The target was an RNase H type-1 domain-containing protein from Gossypium, possibly a single domain of it.

Target sequence: MVDSYCGNLLDKLASKKWLKFNVCGIELEDRAGCGGVLRNLEGVARAIFSSAVIANDTEEAKISAVKIALEVFLAMNWKSNESLFIELCSLLAFSWCVNKVLRPWSLQTALAEIEIAKMKVGNVVFSLADKKGNDMAFSLAMASVNQT

Starting antibody Fv, numbered sequentially along each chain: VH: EVQLQQSGPELVQPGASVKISCKTSGYDFTYGNTHWVKQSHGKSLEWIGGIYSADDETSYKQSFKDKATLTVDKSSSTAYMELNSLTSEDSAVYYCATGAFAYWGQGTLVTVSA VL: DILLTQSPAILSVSPGERVSFSCRASQSVYLFLHWFQQRINGSPRLLIEYATKRASGIPSRFSGSGSGTDFTLTINSVESEDIADYYCQQTGNDVPTFGSGTKLEIK

A model of the two together, with the target as the first chain:
């Protein structure tokens, strides 16, 4: 169940070579953007992204943020098999990431790319964040949309 | 164009098994999902289970775990449902669906007769 | 299992009238509520997904609203081709369930 995931996943952070990517996607006035911040167990930021994307709605933007996070993590060429924790604040996007059999048609291509990238990373776990815990990712997503 | 073509009607005796096929086209079956739904005559729709083709991850309604088995053949883009130990309660139309129920097959009538 | 209660069982309206279908969930399904049309001898056809999003190819006269436990499908001007049974479905947990349906009749 969605509601029970957070407690068990946080215990994993305490005991392993885990990194956490907080991600956010937004869509405003026909523009969309993604943001993310990757941190280690000590909370030190190791990577960020802020990227404009093409998305038809907010939920597509959020799935794009997950995809970009995986691509950024892979591009960093970790020396060992670090595990990746991806944290989002969207119940819909979270559900689609964890429940393959209920994935909607409109996102099938993007979610297929996520599956391929997850296999390359090796160990990826998703969690649902409190809105406050995702503030930096949201700010980075907004920055990509507000390019004035 | 997305299409799901199901196998034809089945008339079977109690205690037998039946395997229904759902041949798909018009999308990437490997990264798709397939659901199976039962509709008894004059009644609503009942979800049986679903399968994700890439890794065979399956999910079943509890009441169907001992009744139905879902499989896929990626090389032929075909999903299958096997129903075992049939009784008259299993007489229904069975549908396959994909894309989280966005596209549906034409249905397969299964009739279990004494 | 989450019970979906559809009311009324039968709606009878004239062409061009506005009609609304009700679906109530026994517990919150958030936005994971979908609407299907099934014409006589036909397969279900997805109309609305995630409470409000029209599926591809669905006419604009169909709309959905609601969240949590109370959901509505609306046809703002009924056409003769809309004669069908209408079902709601939830995917808010790991066991999708369907409502009992509402039959739409055109006078």

All structures and outcomes described here were computed, and none was measured.

The first mutant carried heavy Ala100Leu, which greatly loosened its predicted grip on the target. The alanine, in CDR-H3, had rested against target Leu102, whereas the mutant could not be placed reliably. Leucine suits a hydrophobic neighbour in principle, but there may have been too little room. The starting design remained the incumbent.

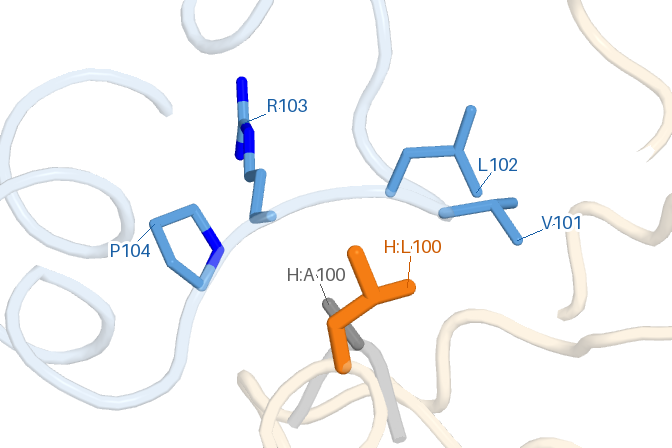
Heavy Ala100Leu beside target Val101 to Pro104, with the old side chain gray, the new one orange and target residues blue. Dashes in these pictures mark polar contacts in a single prediction; the text follows the consensus of the predictions, so the two can differ.

What heavy Ala100Ile/light Tyr30Arg/light Lys53Arg did to predicted binding was weaken it. Besides the alanine's contact, this disturbed light Tyr30 (CDR-L1), which lay against target Leu91, and light Lys53 (CDR-L2), which formed a salt bridge with target Asp57. Arginine could preserve that charge pairing but seemed a poor partner for leucine. No dependable pose emerged, and the effects could not be separated.

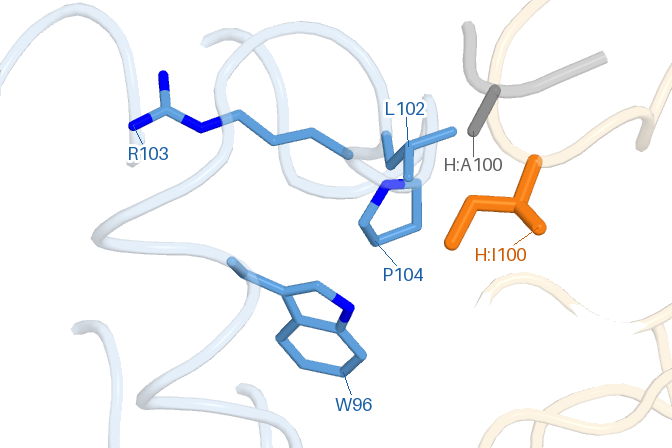
Heavy Ala100Ile with target Trp96, Leu102, Arg103 and Pro104.

With heavy Asp28Thr/heavy Ala102Gly/light Tyr30Trp, modelled binding weakened sharply. Heavy Asp28 (CDR-H1) had made a backbone hydrogen bond to target Gln108, heavy Ala102 (CDR-H3) had grazed target Trp105, and light Tyr30 had covered target Leu91. Glycine's flexibility or tryptophan's bulk might have hurt, but the mutant's placement was too uncertain to tell.

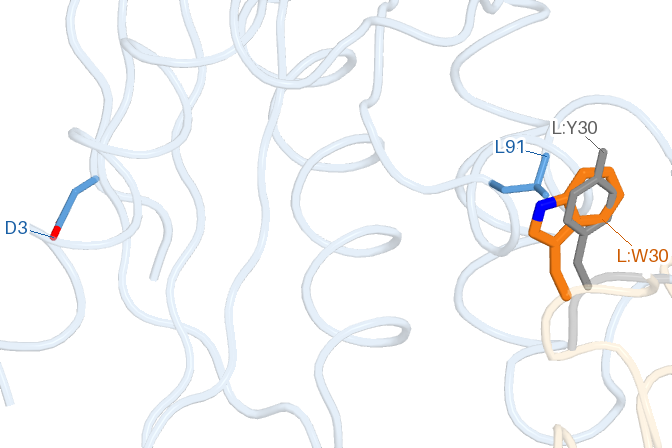
Light Tyr30Trp with target Asp3 and Leu91.

The light Phe32Val mutation severely compromised predicted affinity. This CDR-L1 ring had spanned Leu91, Leu92 and Ser95 on a target helix. The mutant found no trustworthy pose, plausibly because valine was too short to cover that largely hydrophobic patch.

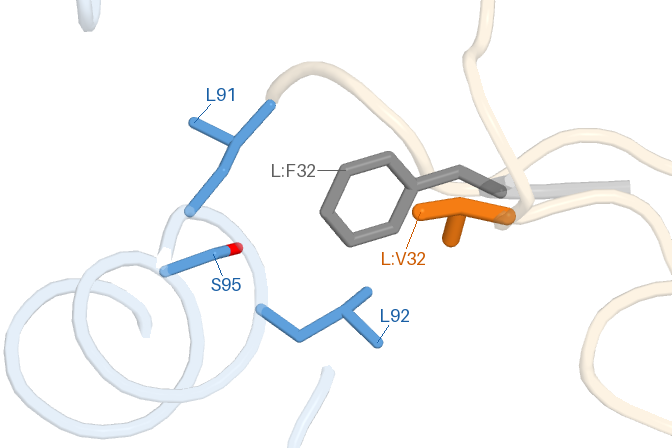
Light Phe32Val, laid onto the earlier design's pose, with target Leu91, Leu92 and Ser95.

The binder was next altered by light Pro96Val, and its predicted grip tightened. Both proline and valine at this CDR-L3 position only brushed target Leu102, so the contacts did not explain the gain. Releasing proline's backbone constraint while staying small and nonpolar may have helped. This mutant became the incumbent.

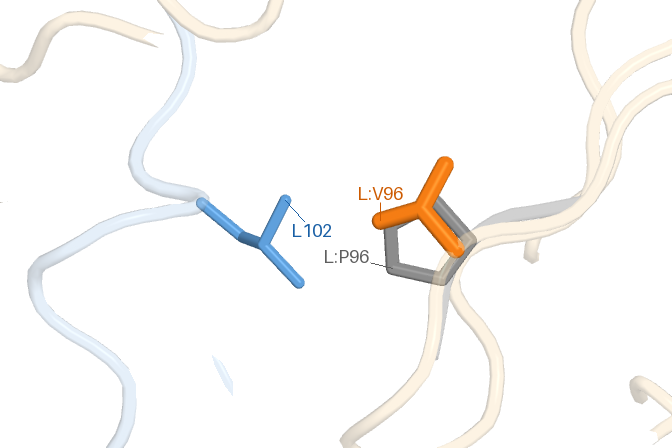
Light Pro96Val with target Leu102.

Heavy Ile51Lys weakened computed binding greatly. The isoleucine, in CDR-H2, had made only glancing contact with target Val101, yet the mutant had no credible placement. This position usually faces into the antibody domain, where a charge could unsettle the loop.

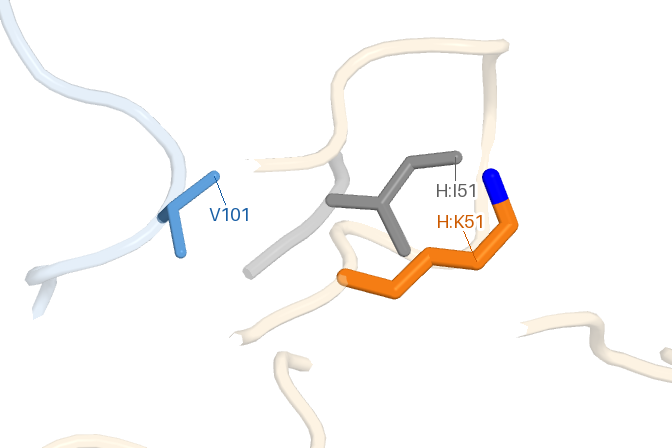
Heavy Ile51Lys with target Val101.

With light Leu31Gln, predicted binding improved. The leucine, in CDR-L1, had made no lasting contact with the target, but glutamine settled against target Leu92. Its longer side chain may have offered methylene groups to that leucine while leaving the amide in water. The mutation joined light Val96 in the incumbent.

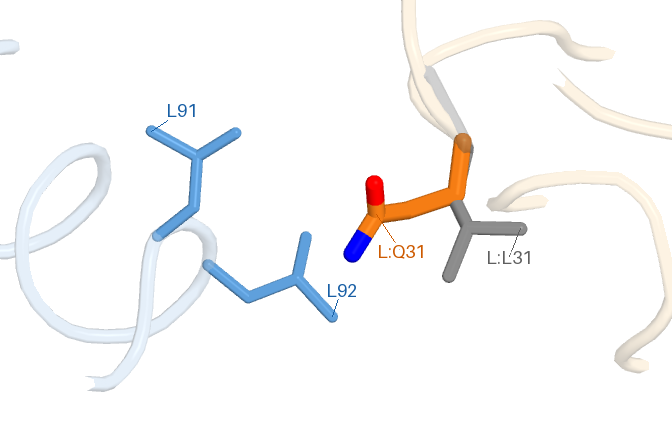
Light Leu31Gln with target Leu91 and Leu92.

The heavy Ala100Ser/light Tyr30Leu/light Gln31Ile combination badly compromised expected affinity. The replaced residues had contacted target Leu102, Leu91 and Leu92, respectively, and the mutant could not be positioned with confidence. It put a hydroxyl beside a hydrophobic residue, removed a ring and gave up the new glutamine, any of which might have been costly.

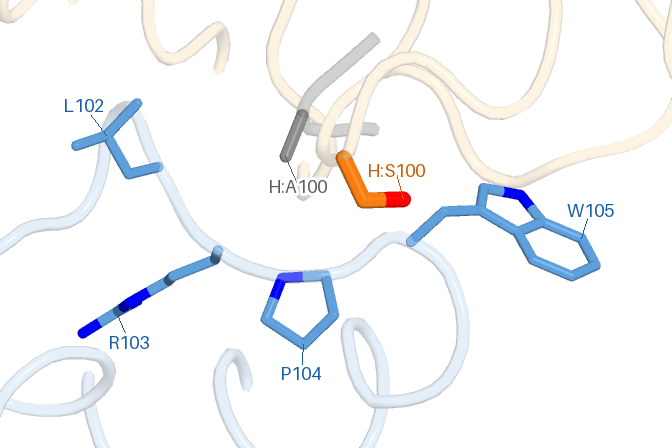
Heavy Ala100Ser with target Leu102 to Trp105.

Light Val96Lys markedly loosened the modelled grip. Valine had sat just within reach of target Leu102, and lysine left no reliable pose. Since proline and valine had both been accommodated, the likely trouble was a long, charged side chain in nonpolar surroundings.

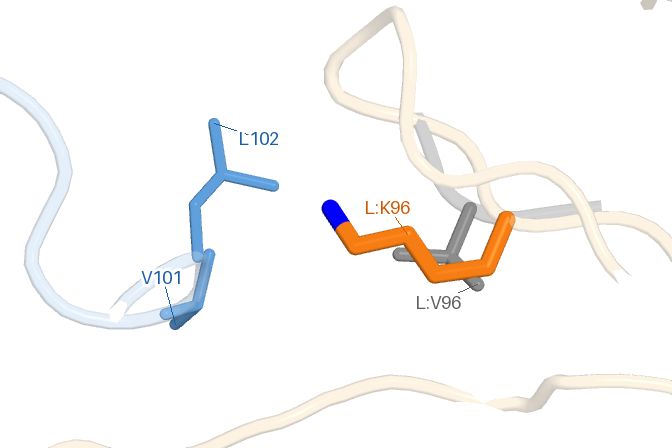
Light Val96Lys with target Val101 and Leu102.

What light Ala55Val/Gly92Tyr/Val95Thr did to predicted binding was strengthen it. None of the original residues had steadily touched the target, and neither did the new Val55 (CDR-L2) or Thr95 (CDR-L3). Light Tyr92, in CDR-L3, just reached target Leu91. Its ring may have extended the hydrophobic cover, though no mutant isolated its effect. All three mutations passed into the incumbent.

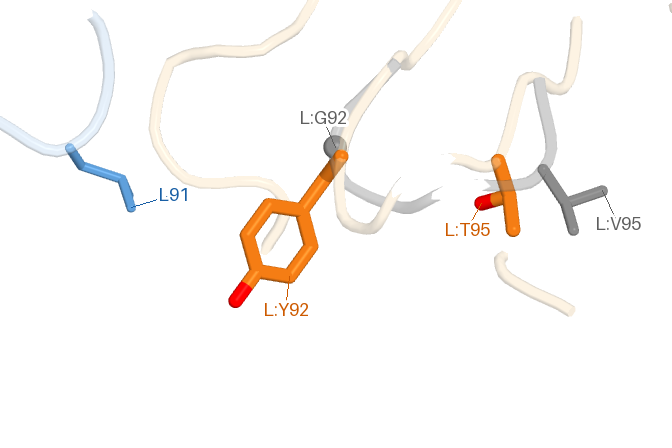
Light Gly92Tyr and Val95Thr with target Leu91.

With heavy Ser59Thr, computed binding held about steady. Serine and threonine alike skimmed target Val101 from CDR-H2, so the added methyl group apparently found little to do. The incumbent kept serine.

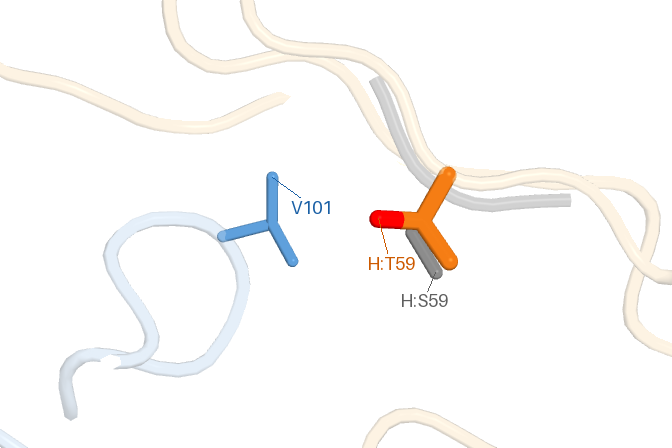
Heavy Ser59Thr with target Val101.

The heavy Tyr52Trp mutation strongly compromised predicted affinity. The CDR-H2 tyrosine had lain against target Lys100 and hydrogen bonded to target Arg103. Tryptophan kept the former contact but lost the bond, and the backbone hydrogen bond between heavy Gly99 and target Trp105 also vanished. The larger ring, lacking a hydroxyl, may have shifted this target loop in the binding site.

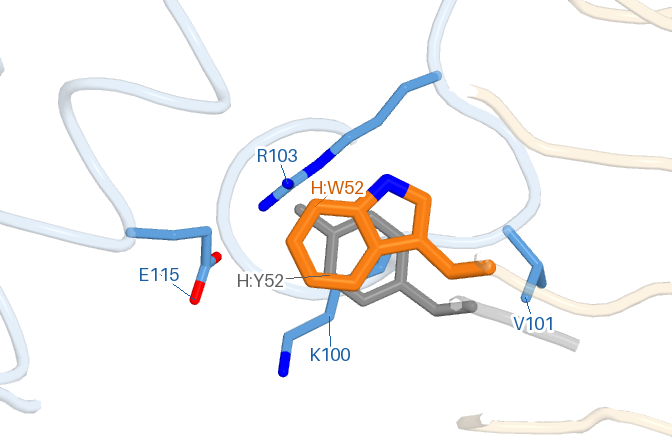
Heavy Tyr52Trp with target Lys100, Val101, Arg103 and Glu115.

The binder was then altered by heavy Asp55Leu, which loosened its predicted grip. The CDR-H2 aspartate had formed a salt bridge with target Lys100, although it also sat near the like charge of target Glu115. Leucine merely leaned on the lysine. Heavy Asn33 gained a hydrogen bond to that lysine's backbone, while heavy Ala100 lost contact with target Leu102. The salt bridge seemed worth more than relief from the repulsion.

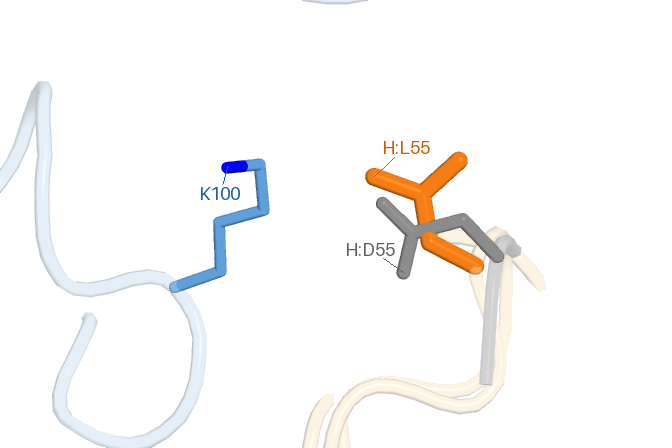
Heavy Asp55Leu with target Lys100.

Heavy Tyr52Asp weakened expected binding drastically, and no convincing pose remained. An acid might have seemed suited to target Lys100 and Arg103, but aspartate lacked tyrosine's reach and flat surface, and it added negative charge near target Glu115. Together with the tryptophan result, this suggested that both the ring and its hydroxyl mattered.

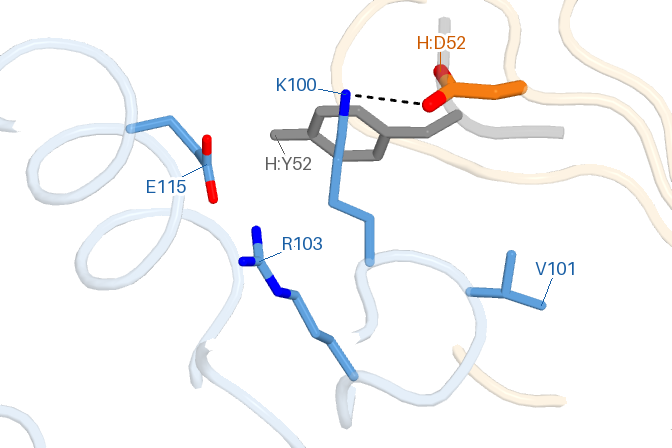
Heavy Tyr52Asp with target Lys100, Val101, Arg103 and Glu115.

With heavy Tyr31Phe, predicted binding was essentially unchanged. The CDR-H1 tyrosine had rested on Ala112 and Ile116 of a target helix. Phenylalanine kept those contacts and also met target Glu115, so the hydroxyl appeared dispensable here. The incumbent retained tyrosine.

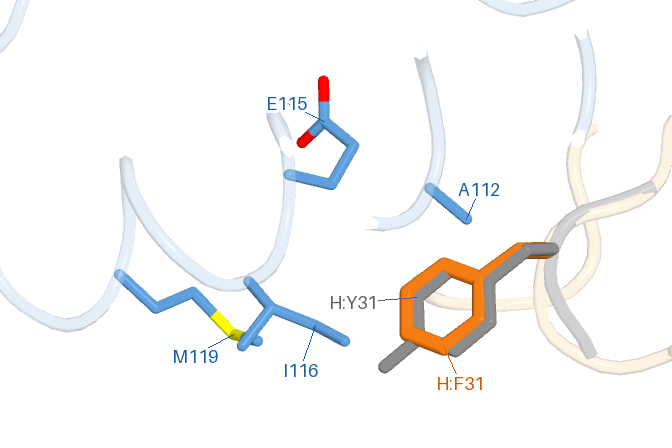
Heavy Tyr31Phe with target Ala112, Glu115, Ile116 and Met119.

The heavy Gly32Arg mutation deeply compromised modelled affinity. Glycine, in CDR-H1, had scarcely reached target Gln108, whereas arginine pressed against target Trp105 and Gln108 and hydrogen bonded to target Thr109. Heavy Ala100 gained a backbone hydrogen bond with target Arg103, but heavy Asn33 lost its own bond to that residue's backbone. The added bulk may have displaced the target loop at a cost the new contacts could not repay.

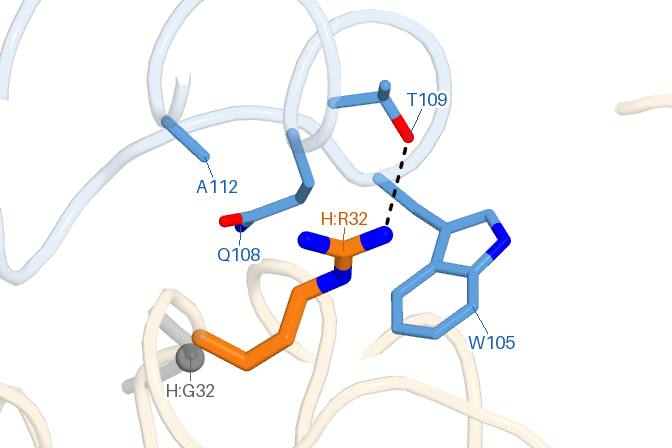
Heavy Gly32Arg with target Trp105, Gln108, Thr109 and Ala112.

Heavy Tyr31Leu loosened the predicted grip substantially. Leucine still touched target Ala112 but no longer Ile116. Heavy Asn33 traded its hydrogen bonds to the backbone of target Val101 and Arg103 for one to Lys100, and heavy Gly99 lost its backbone bond with target Trp105. New contacts from heavy Thr98 to target Trp105 and heavy Ala100 to target Pro104 did not compensate. Since phenylalanine had been tolerated, an aromatic ring here probably helped keep the interface aligned.

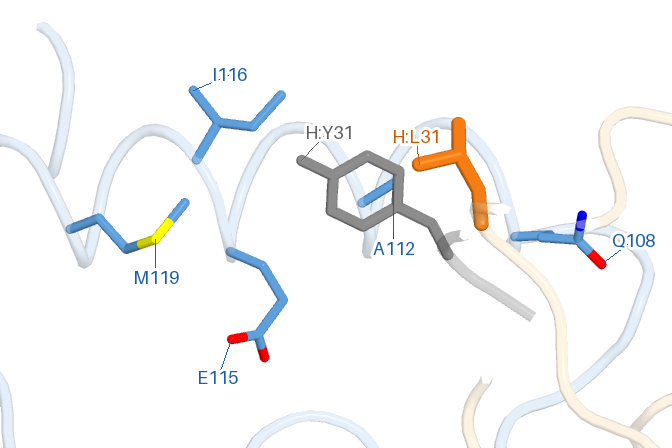
Heavy Tyr31Leu with target Gln108, Ala112, Glu115, Ile116 and Met119.

The best design overall carried light Leu31Gln/Ala55Val/Gly92Tyr/Val95Thr/Pro96Val and an unchanged heavy chain. It was predicted to bind far better than the starting design, with moderate confidence in its interface.

Final sequence: VH: EVQLQQSGPELVQPGASVKISCKTSGYDFTYGNTHWVKQSHGKSLEWIGGIYSADDETSYKQSFKDKATLTVDKSSSTAYMELNSLTSEDSAVYYCATGAFAYWGQGTLVTVSA VL: DILLTQSPAILSVSPGERVSFSCRASQSVYQFLHWFQQRINGSPRLLIEYATKRVSGIPSRFSGSGSGTDFTLTINSVESEDIADYYCQQTYNDTVTFGSGTKLEIK

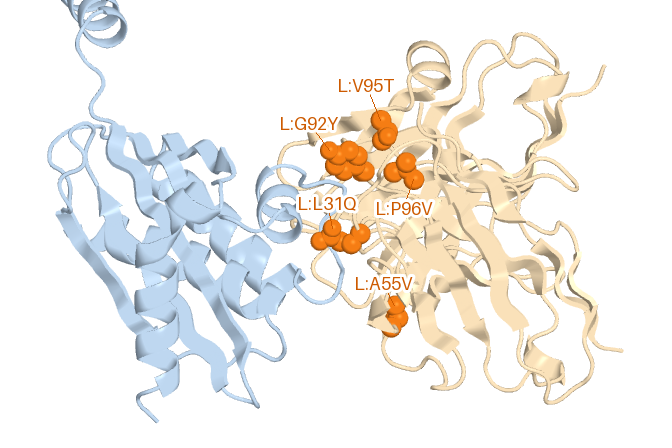
The whole final complex, with the target pale blue, the binder pale orange and side chains that differ from the start as orange spheres.

The predictions favored a binder that held the target loop from Lys100 to Trp105 closely. Heavy Asn33, His35 and Gly99 hydrogen bonded to its backbone, and heavy Val2, Tyr27, Ala102 and Tyr103 surrounded target Trp105. Target Lys100 was met by the acids heavy Asp55 and Glu57, while heavy position 52 did best with tyrosine, which also bonded to target Arg103. Small residues were preferred at heavy 32 and 100, and valine at light 96.

On the flanking helices, the predictions favored aromatic rings: tyrosine or phenylalanine at heavy 31 for target Ala112 and Ile116, and phenylalanine at light 32 for target Leu91, Leu92 and Ser95. Light Tyr30, Gln31 and Tyr50 added to that cover, with Tyr50 also hydrogen bonding to target Trp96. Light Lys53 paired with target Asp57, and light Asp94 bonded to target Asn99. The models disfavored aliphatic replacements for the key rings, added bulk against the central loop, lysine at heavy 51 or light 96, and extra contacts gained at the expense of the existing hydrogen bonds to the loop's backbone.